The surface we're looking at is a stretch of stacked helices plus the loops that join them, and the binder lies across both. It offers greasy and aromatic patches, exposed backbone at a loop, and a scattering of acidic and basic side chains. It belongs to a tetratricopeptide repeat protein from Pseudomonas, possibly just one domain of it; such repeats are helix pairs that stack side by side and often serve as docking surfaces for other proteins. Every verdict on binding here is read from a computed prediction of the interface, and the structures are modelled too; nothing has been measured.

The target chain reads: MSESDFRDIKRQLIRYLSSGLDEKAVDYFKERSHSLSESTFAECLGDICFYQRDFAQAIKHYEVATQLAPGQVIARYLFLAGVSNERASNYVEAFKYYQAAIEAEPSFVDTYLELGAMLVKVGDLEGALQCYEDAIEIEPADLASHESLASILAELRRRTPEKYADKYSASKATVEKMRRSGKSTPSNRHAAW

The binder is a minibinder of 63 residues, and it starts out as: PPYRNGKLSRLYERYLARRDDEDEEEDDEAFNRILEAIADGELDDFDDDEEDFERLMRLYRRR

Predicted complex (target, then binder):
């Protein structure tokens, strides 16, 4: 199987999974599984588990994939490794993993949100601001990203009002507008494991 | 590097530029202990100038 064939299969599988079309995703995977290497088969199983929020099983499948192909880079695995290290207070390792995950998949919003939250914890509000701005650029309708941005800007405005006051006011107005529309997304992206 | 505008990324890049392989694990542990102390509220925020960073690194390497 060529790399471009696997990339197309993975892209379509992720489209089904991220759209909540779990049955279509599994059917599509079954139809294509005979053409996958053992490593890419394991990676796809990991992706299915990831979007079902079974992160413990996702990690197990991703570990099988990387054991079978040690040079394989899996953004969602790097993301989960970042979260695991952060929960253990291994902030340096978590930072390394989150950056590697962003480099592997720049459009994976969850990484920016978790990295931003970690940067708040360790007092890097300007870095967190960048993370949430990038997350909003990728998913403009994600209420959690806008709420996080407004919260960071509230503190940055207190420290440097001439720089952040207008941004803060705009972010607050955006959050209020989104809350009134009733369209919000749950923000519990990392709780399952 | 994707996050160059924040204090952590600047300190981390400075840290990486001065590291050698022999002390890598001890330095990583010290840097982690600084970050954990900030996260726990036991250490106030710090300036990102090199002199304060080096002072903190020396302090936290001891344990």
């Amino acid at each position: 199987m060529s790399e471009s064939d696997f990339r197309d299969i993975k892209r379509q599988l992720i489209r089904y999974l991220s759209s909540g079309l779990d049955e279509k995703a599994v059917d599509y995977f079954k139809e294509r599984s005979h053409s996958l290497s053992e490593s890419t088969f394991a990676e796809c199983l990991g992706d299915i588990c990831f979007y079902q929020r079974d992160f413990a099983q996702a990690i197990k499948h991703y570990e099988v994939a990387t054991q079978l192909a040690p040079g394989q880079v899996i953004a969602r695995y790097l993301f989960l490794a970042g979260v695991s290290n952060e929960r253990a207070s291994n902030y340096v390792e978590a930072f390394k993993y989150y950056q590697a995950a962003i480099e592997a998949e720049p459009s994976f919003v969850d990484t920016y949100l978790e990295l931003g939250a970690m940067l708040v914890k360790v007092g890097d509000l300007e870095g967190a601001l960048q993370c949430y701005e990038d997350a909003i650029e990728i998913e403009p309708a994600d209420l959690a990203s806008h709420e996080s941005l407004a919260s960071i800007l509230a503190e940055l405005r207190r420290r440097t009002p001439e720089k952040y006051a207008d941004k803060y006011s705009a972010s607050k107005a955006t959050v209020e507008k989104m809350r009134r529309s009733g369209k919000s997304t749950p923000s519990n992206r990392h709780a399952a494991w | 590097p994707p996050y160059r505008n924040g204090k952590l990324s600047r300190l981390y890049e400075r840290y990486l530029a001065r590291r050698d392989d022999e002390d890598e694990e001890e330095d990583d542990e010290a840097f982690n202990r600084i970050l954990e102390a900030i996260a726990d509220g036991e250490l106030d925020d710090f300036d990102d100038d090199e002199e304060d960073f080096e002072r903190l690194m020396r302090l936290y390497r001891r344990r």

Let me place the binder on the target. Its first loop sits near target Gln99, Ile102, Leu115, Gln130 and Cys131, with Tyr3 in the middle. Helix 1 follows, where Leu8 and Tyr12 cover target Phe95 and its neighbours. Helix 2 carries Phe31, Asn32, Leu35, Ile38 and Ala39 along target Ser89 to Val92 and on to Lys121 and Val122. Further on, the binder's Asp45 forms a salt bridge with target Arg159. Each step edits the running best, and edits stay in only when the prediction improves.

Step one combines p.Gly6Tyr, p.Asn32Asp and p.Ala39Ile. Gly6, in the first loop, only grazes target Asp124 and Gly127. Asn32 lies against target Asn90 and Val92, and its side chain hydrogen-bonds to the backbone of Tyr91 and Val92. Ala39 rests on target Lys121. With p.Gly6Tyr, p.Asn32Asp and p.Ala39Ile, the binder is predicted to bind the target less tightly, so the starting design remains the running best. The model finds no placement it trusts, so there are no new contacts to read. Asp brings a negative charge where Asn is neutral, which may hurt, but three edits moved together and the blame can't be divided.

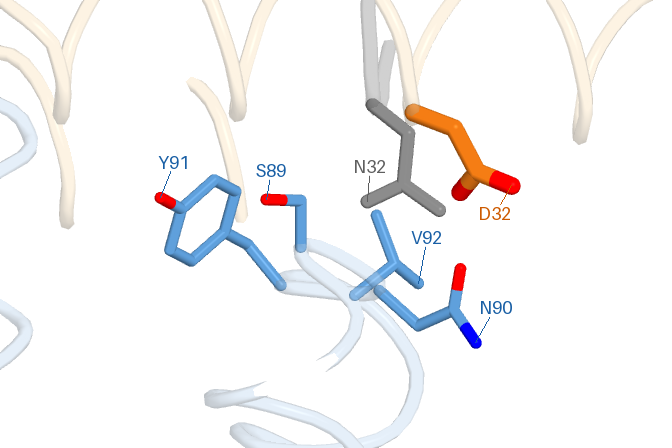
Close-up of p.Asn32Asp laid onto the earlier design's pose, with the old side chain in gray, the new one in orange, and target Ser89, Asn90, Tyr91 and Val92 in blue. These views use one predicted model apiece and draw its polar contacts as dashes; the text counts only contacts that most of the models share.

Step two is a single edit, p.Glu36Arg, on helix 2. The old Glu36 lies against target Ser89 and does little else. Introduced into this binder, p.Glu36Arg is a predicted improvement for binding, and it joins the running best. Arg36 still touches Ser89, now adds Tyr91, and its side chain hydrogen-bonds to the Ser89 backbone and to Asn90. Elsewhere, Pro2 picks up target Glu103, and the binder's Arg19 no longer sits close to the like-charged Lys96. The likely reason is that a longer side chain, rich in hydrogen-bonding groups, gets more out of this polar loop.

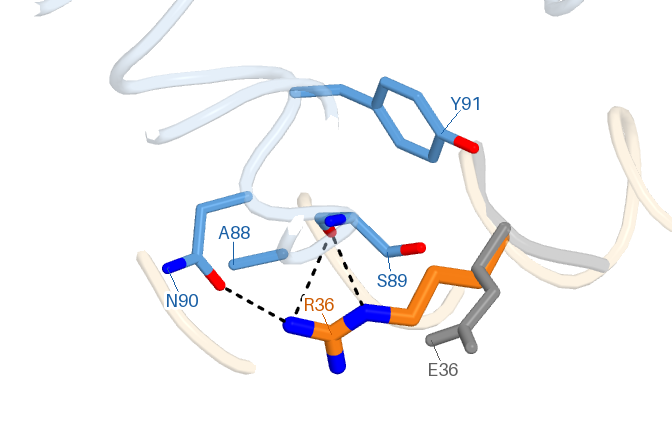
Close-up of p.Glu36Arg with target Ala88, Ser89, Asn90 and Tyr91.

Step three keeps Arg36 and brings in p.Asn32Val, p.Ile38Leu and p.Ala39Ser. In the running best, Asn32 holds its earlier contacts and also hydrogen-bonds to target Glu93. Ile38 lies on target Val122, and Ala39 touches Tyr91 and Lys121. As a result of p.Asn32Val, p.Ile38Leu and p.Ala39Ser, affinity toward the target is predicted to be lost, and by a large margin. The running best stands. The modelled pose is again too uncertain to interpret. Val can't make the side-chain hydrogen bonds that Asn makes, which probably matters, though the other two edits may share the blame.

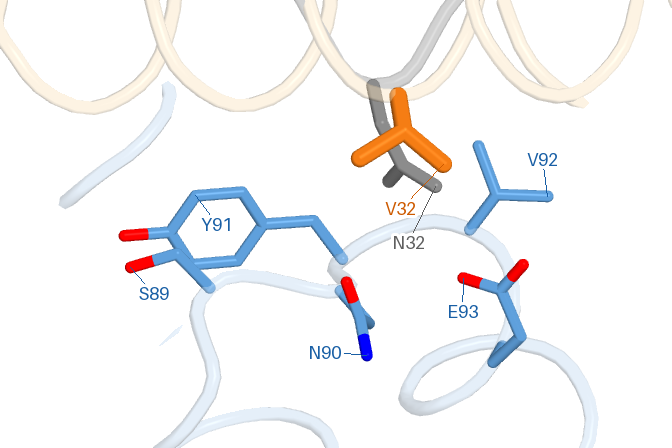
Close-up of p.Asn32Val laid onto the earlier design's pose, with target Ser89, Asn90, Tyr91, Val92 and Glu93.

Step four is p.Phe31Asp, on helix 2. Phe31 does one thing at this interface: it covers target Val92. So, the p.Phe31Asp variant versus the running best: the variant is predicted to bind much weaker, and Phe31 stays. No reliable placement comes out of the model. The inference is simple: a small charged side chain is a poor partner for a greasy valine.

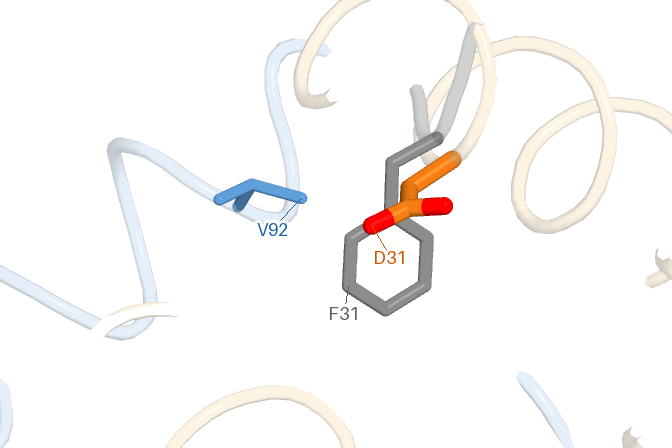
Close-up of p.Phe31Asp with target Val92.

Step five changes three positions: p.Pro1Leu, p.Asn5Gly and p.Ile38Val. Pro1 sits loosely by target Gln99 and Glu103, Asn5 loosely by Gln130, and Ile38 lies on Val122. With p.Pro1Leu, p.Asn5Gly and p.Ile38Val, the binder is predicted to bind the target more tightly, and all three are carried forward. Leu1 now makes proper contact with Gln99. Gly5 stays in loose touch with Asp124, Gly127 and Gln130, and Val38 keeps Val122. The extra greasy contact from Leu1 may help, but nothing here separates the three.

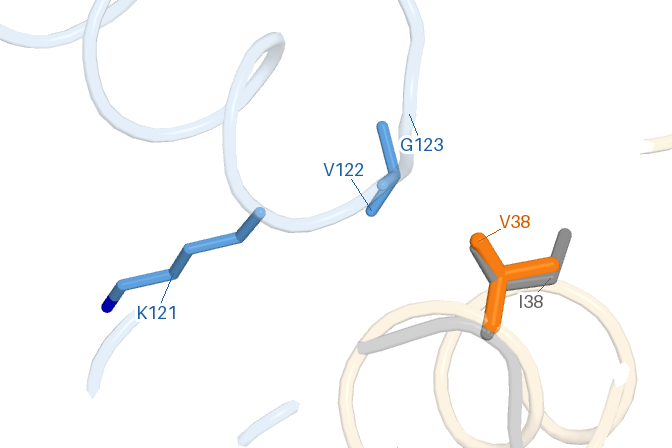
Close-up of p.Ile38Val with target Lys121, Val122 and Gly123.

Step six is p.Ser9Asp, on helix 1, where Ser9 merely brushes target Phe95. Introduced into this binder, p.Ser9Asp is a predicted setback for binding, so Ser9 stays. Oddly, Asp9 gains contacts of its own: it lies against Phe95 and hydrogen-bonds to Gln99. Leu1, Gly5 and Leu8 also gain contacts, with Glu137, Gln130 and Asp124 respectively. But Pro2 lets go of Gln99, and Tyr3 loses two hydrogen bonds, one from its backbone to Gln99 and one from its side chain to the Gly127 backbone. Perhaps the local gain costs more in the first loop than it returns.

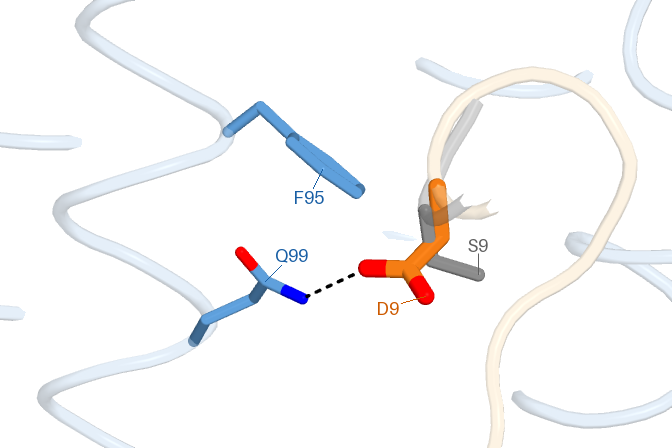
Close-up of p.Ser9Asp with target Phe95 and Gln99.

Step seven takes p.Tyr12Asp, p.Asn32Arg and p.Ala39Trp together. Tyr12, on helix 1, covers target Phe95 and Lys96. Asn32 holds its place at Asn90 through Glu93, and Ala39 sits on Tyr91 and Lys121. As a result of p.Tyr12Asp, p.Asn32Arg and p.Ala39Trp, predicted affinity toward the target is lost, and heavily. The running best is unchanged. With no trustworthy pose, we can only infer: Asp gives up the aromatic surface Tyr12 offered Phe95, while Arg and Trp are far bulkier than what they replace. Which edit does the damage remains open.

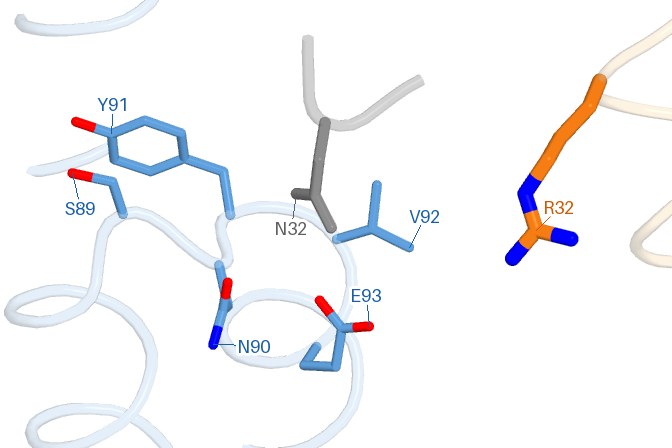
Close-up of p.Asn32Arg laid onto the earlier design's pose, with target Ser89, Asn90, Tyr91, Val92 and Glu93.

Step eight is p.Asn32Glu, alone this time. The old Asn32 touches target Asn90 and Val92, and its side chain hydrogen-bonds to the Tyr91 and Val92 backbone and to Glu93. So, the p.Asn32Glu variant versus the running best: the variant is predicted to bind far weaker, and Asn32 stays. The model commits to no pose. Glu is longer than Asn and negatively charged, and target Glu93 is right there, so repulsion is a fair guess.

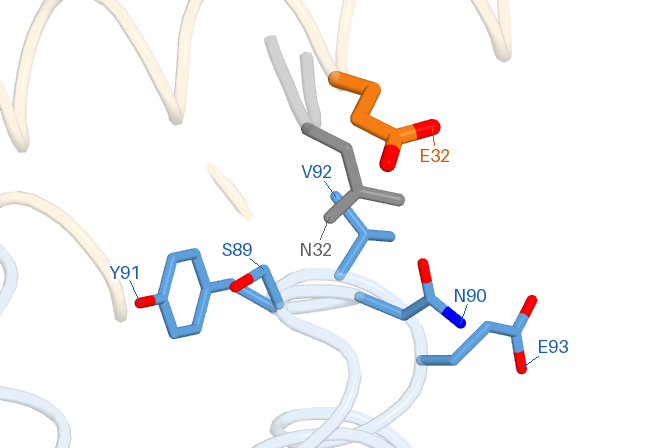
Close-up of p.Asn32Glu with target Ser89, Asn90, Tyr91, Val92 and Glu93.

Step nine is p.Leu35Phe, in the middle of helix 2. Leu35 nestles against target Tyr91 and Val122. With p.Leu35Phe, the binder is predicted to bind the target less tightly, and Leu35 is kept. Yet Phe35 touches the same two residues, while Leu8 gains Asp124 and Ser9 gains Phe95. The contacts don't explain the loss; the larger ring may simply fit less well.

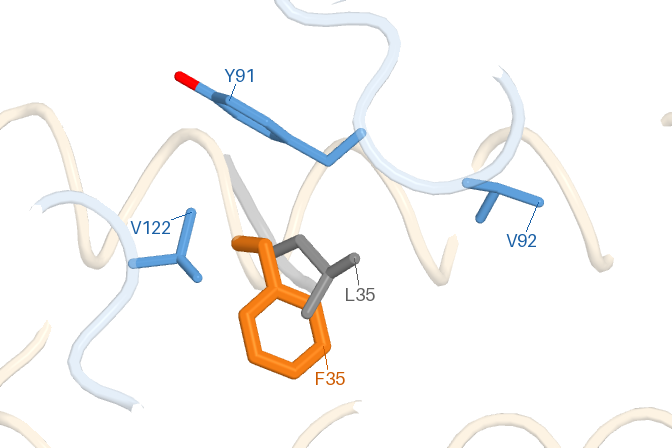
Close-up of p.Leu35Phe with target Tyr91, Val92 and Val122.

Step ten is p.Asn32Asp, now by itself on the running best. Asn32 still has the contacts we saw at step eight. Introduced into this binder, p.Asn32Asp is a large predicted setback for binding, so Asn32 remains. Again there's no confident placement to inspect. Asp is nearly the same size as Asn, so the added negative charge near Glu93 is the likely culprit.

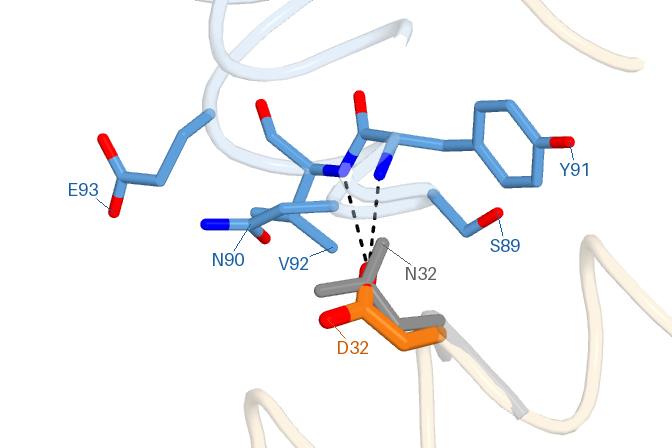
Close-up of p.Asn32Asp on the running best, with target Ser89, Asn90, Tyr91, Val92 and Glu93.

Step eleven moves to the first loop with p.Tyr3His. Tyr3 touches target Ile102, Leu115, Gln130 and Cys131, its backbone hydrogen-bonds to Gln99, and its side chain to the Gly127 backbone. As a result of p.Tyr3His, affinity toward the target is predicted to be gained, and His3 joins the running best. His3 keeps the backbone bond to Gln99 and its contacts with Leu115, Gln130 and Cys131. It trades Ile102 for Gly127, and its side chain now hydrogen-bonds to the Cys131 backbone. Leu8 also gains Asp124. A smaller, more polar aromatic ring may suit this mixed pocket better.

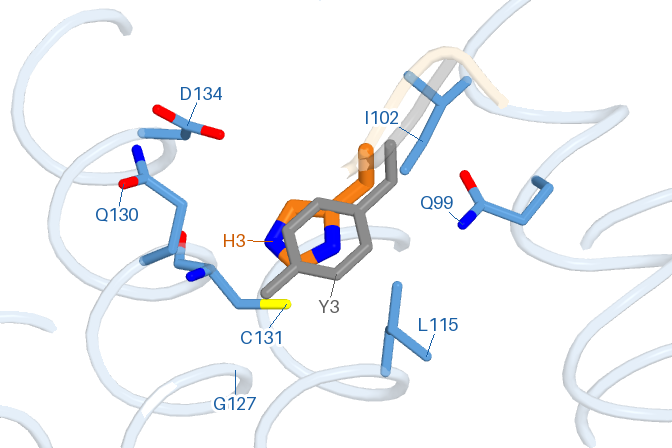
Close-up of p.Tyr3His with target Gln99, Ile102, Leu115, Gly127, Gln130, Cys131 and Asp134.

Step twelve pairs p.Arg14Tyr with p.Phe46Ile. Arg14, on helix 1, has no lasting contact with the target, and Phe46, in a loop, barely reaches Val122. So, the variant with p.Arg14Tyr and p.Phe46Ile versus the running best: the variant is predicted to bind tighter, and both edits stay in. Tyr14 still has no lasting contact. Ile46 sits loosely near Val122, Gly123 and Asp124, and Asp45 now touches Gly123. Against that, Lys7 loses its side-chain hydrogen bond to the Gly123 backbone and its packing on Asp124. These contacts don't clearly account for the gain, nor say which edit earns it.

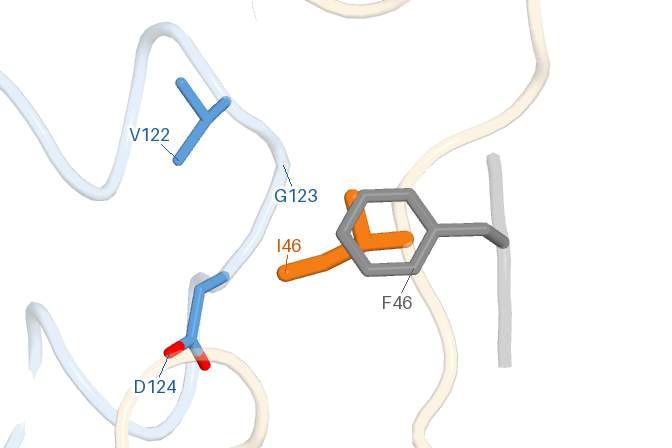
Close-up of p.Phe46Ile with target Val122, Gly123 and Asp124.

Step thirteen is p.Asn32Gln. The old Asn32 has the same contacts as before, from Asn90 to Glu93. With p.Asn32Gln, the binder is predicted to bind the target much less tightly, and Asn32 is retained. This time there is a pose to read. Gln32 hydrogen-bonds to the backbone of Ser89, Tyr91 and Val92 and touches Asn90, but loses Glu93 and its packing on Val92. His3, too, loses its contacts with Gly127. Gln has the same amide on a longer side chain, so length is the probable problem.

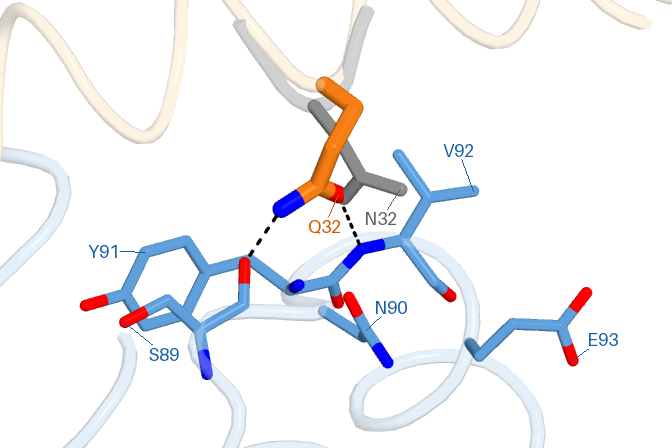
Close-up of p.Asn32Gln with target Ser89, Asn90, Tyr91, Val92 and Glu93.

Step fourteen is p.His3Arg. His3 touches Leu115, Gly127, Gln130 and Cys131, with its backbone bonded to Gln99 and its side chain to the Gly127 backbone. Introduced into this binder, p.His3Arg is a severe predicted setback for binding, so His3 stays. Arg3 keeps no steady contact with the target at all. Arg lacks the aromatic ring that Tyr and His share, and that may be what this pocket misses.

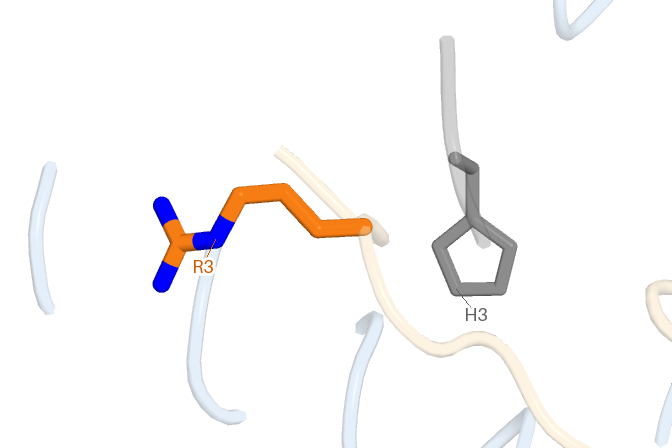
Close-up of p.His3Arg with the old binder laid onto the new pose, where no target residue is close enough to be drawn.

Step fifteen returns to helix 2 with p.Phe31Thr. Phe31 still covers target Val92. As a result of p.Phe31Thr, affinity toward the target is predicted to be lost, again by a wide margin, and Phe31 stays. Thr31 does touch Val92, and the binder's Glu24 and Asp28 even form salt bridges with Lys96, while His3 loses its bond to the Gly127 backbone. The likely reason is that Thr offers much less greasy surface than Phe.

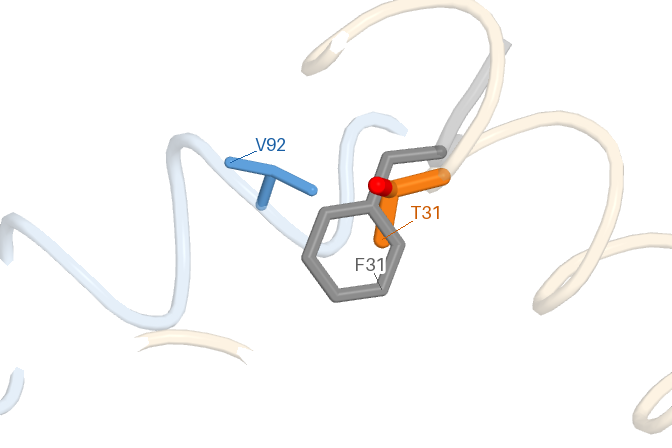
Close-up of p.Phe31Thr with target Val92.

Step sixteen combines p.Gly5Leu, p.Asp28Glu and p.Asn32Gln. Gly5 sits loosely by Glu126, Gly127 and Gln130, Asp28 lies uncomfortably close to the like-charged Glu93, and Asn32 is anchored as before. So, the variant with p.Gly5Leu, p.Asp28Glu and p.Asn32Gln versus the running best: the variant is predicted to bind far weaker, and none of the three is kept. The whole pose shifts. Leu5 lands on Phe95, Glu28 forms a salt bridge with Lys96, and Lys7 gains Asp124, but His3 loses Gln99, Leu115 and its bond to the Gly127 backbone. Gln32 was already costly alone, so the other two can't be judged here.

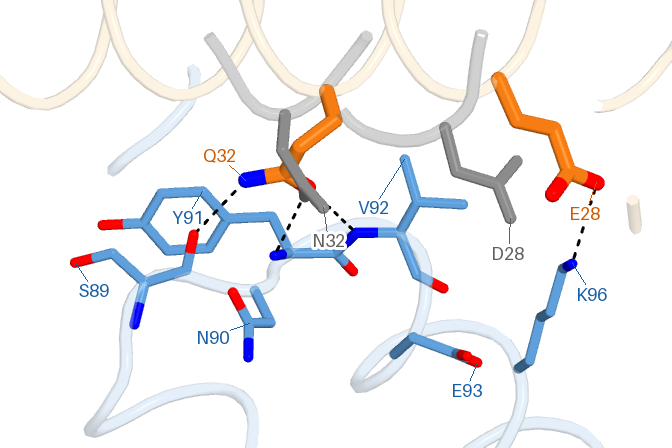
Close-up of p.Asn32Gln and p.Asp28Glu with target Ser89, Asn90, Tyr91, Val92, Glu93 and Lys96.

The overall best is therefore the design from step twelve: LPHRGGKLSRLYEYYLARRDDEDEEEDDEAFNRILRAVADGELDDIDDDEEDFERLMRLYRRR

It carries Leu1, His3, Gly5, Tyr14, Arg36, Val38 and Ile46, and it is predicted to bind far more tightly than the starting design.

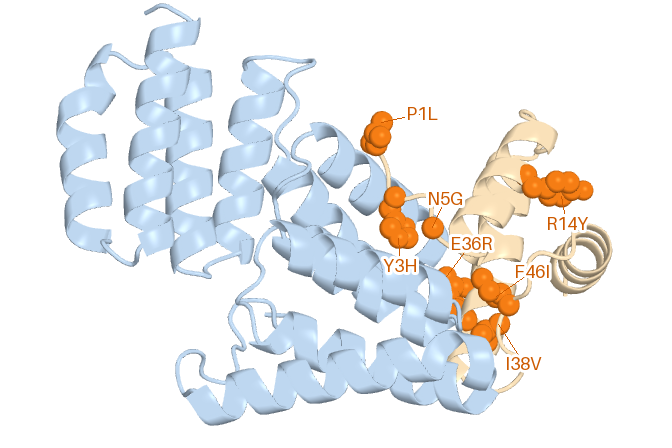
The whole final complex, with the target in pale blue, the binder in pale orange, and the side chains that differ from the start as orange spheres.

So what does this target want from a binder? The predictions favor a neutral, compact, polar side chain at position 32, facing target Asn90 to Glu93. Asn fits; Asp, Glu and Gln each lose badly alone, and Val and Arg appear only in losing combinations. Next door, position 31 wants a large aromatic against Val92, since neither Asp nor Thr can stand in for Phe.

Position 36 favors a long side chain that can hydrogen-bond around Ser89 and Asn90, and Arg does better than Glu. Position 35 prefers Leu to Phe against Tyr91 and Val122. In the first loop, position 3 wants an aromatic ring with some polarity: His over Tyr, and not Arg. At position 9, Ser is favored over Asp, even though Asp makes more contacts of its own.

Other lessons are softer. Val at 38, Leu at 1 and Gly at 5 arrive together in a gain, as do Tyr at 14 and Ile at 46, so none can claim credit alone. Ala39 was replaced only within losing groups, which hints at keeping it small without proving it, and Tyr12 is in the same position. What the predictions advise against is most consistent around Glu93 and Val92: avoid added negative charge beside the first, and don't leave the second without its aromatic cover.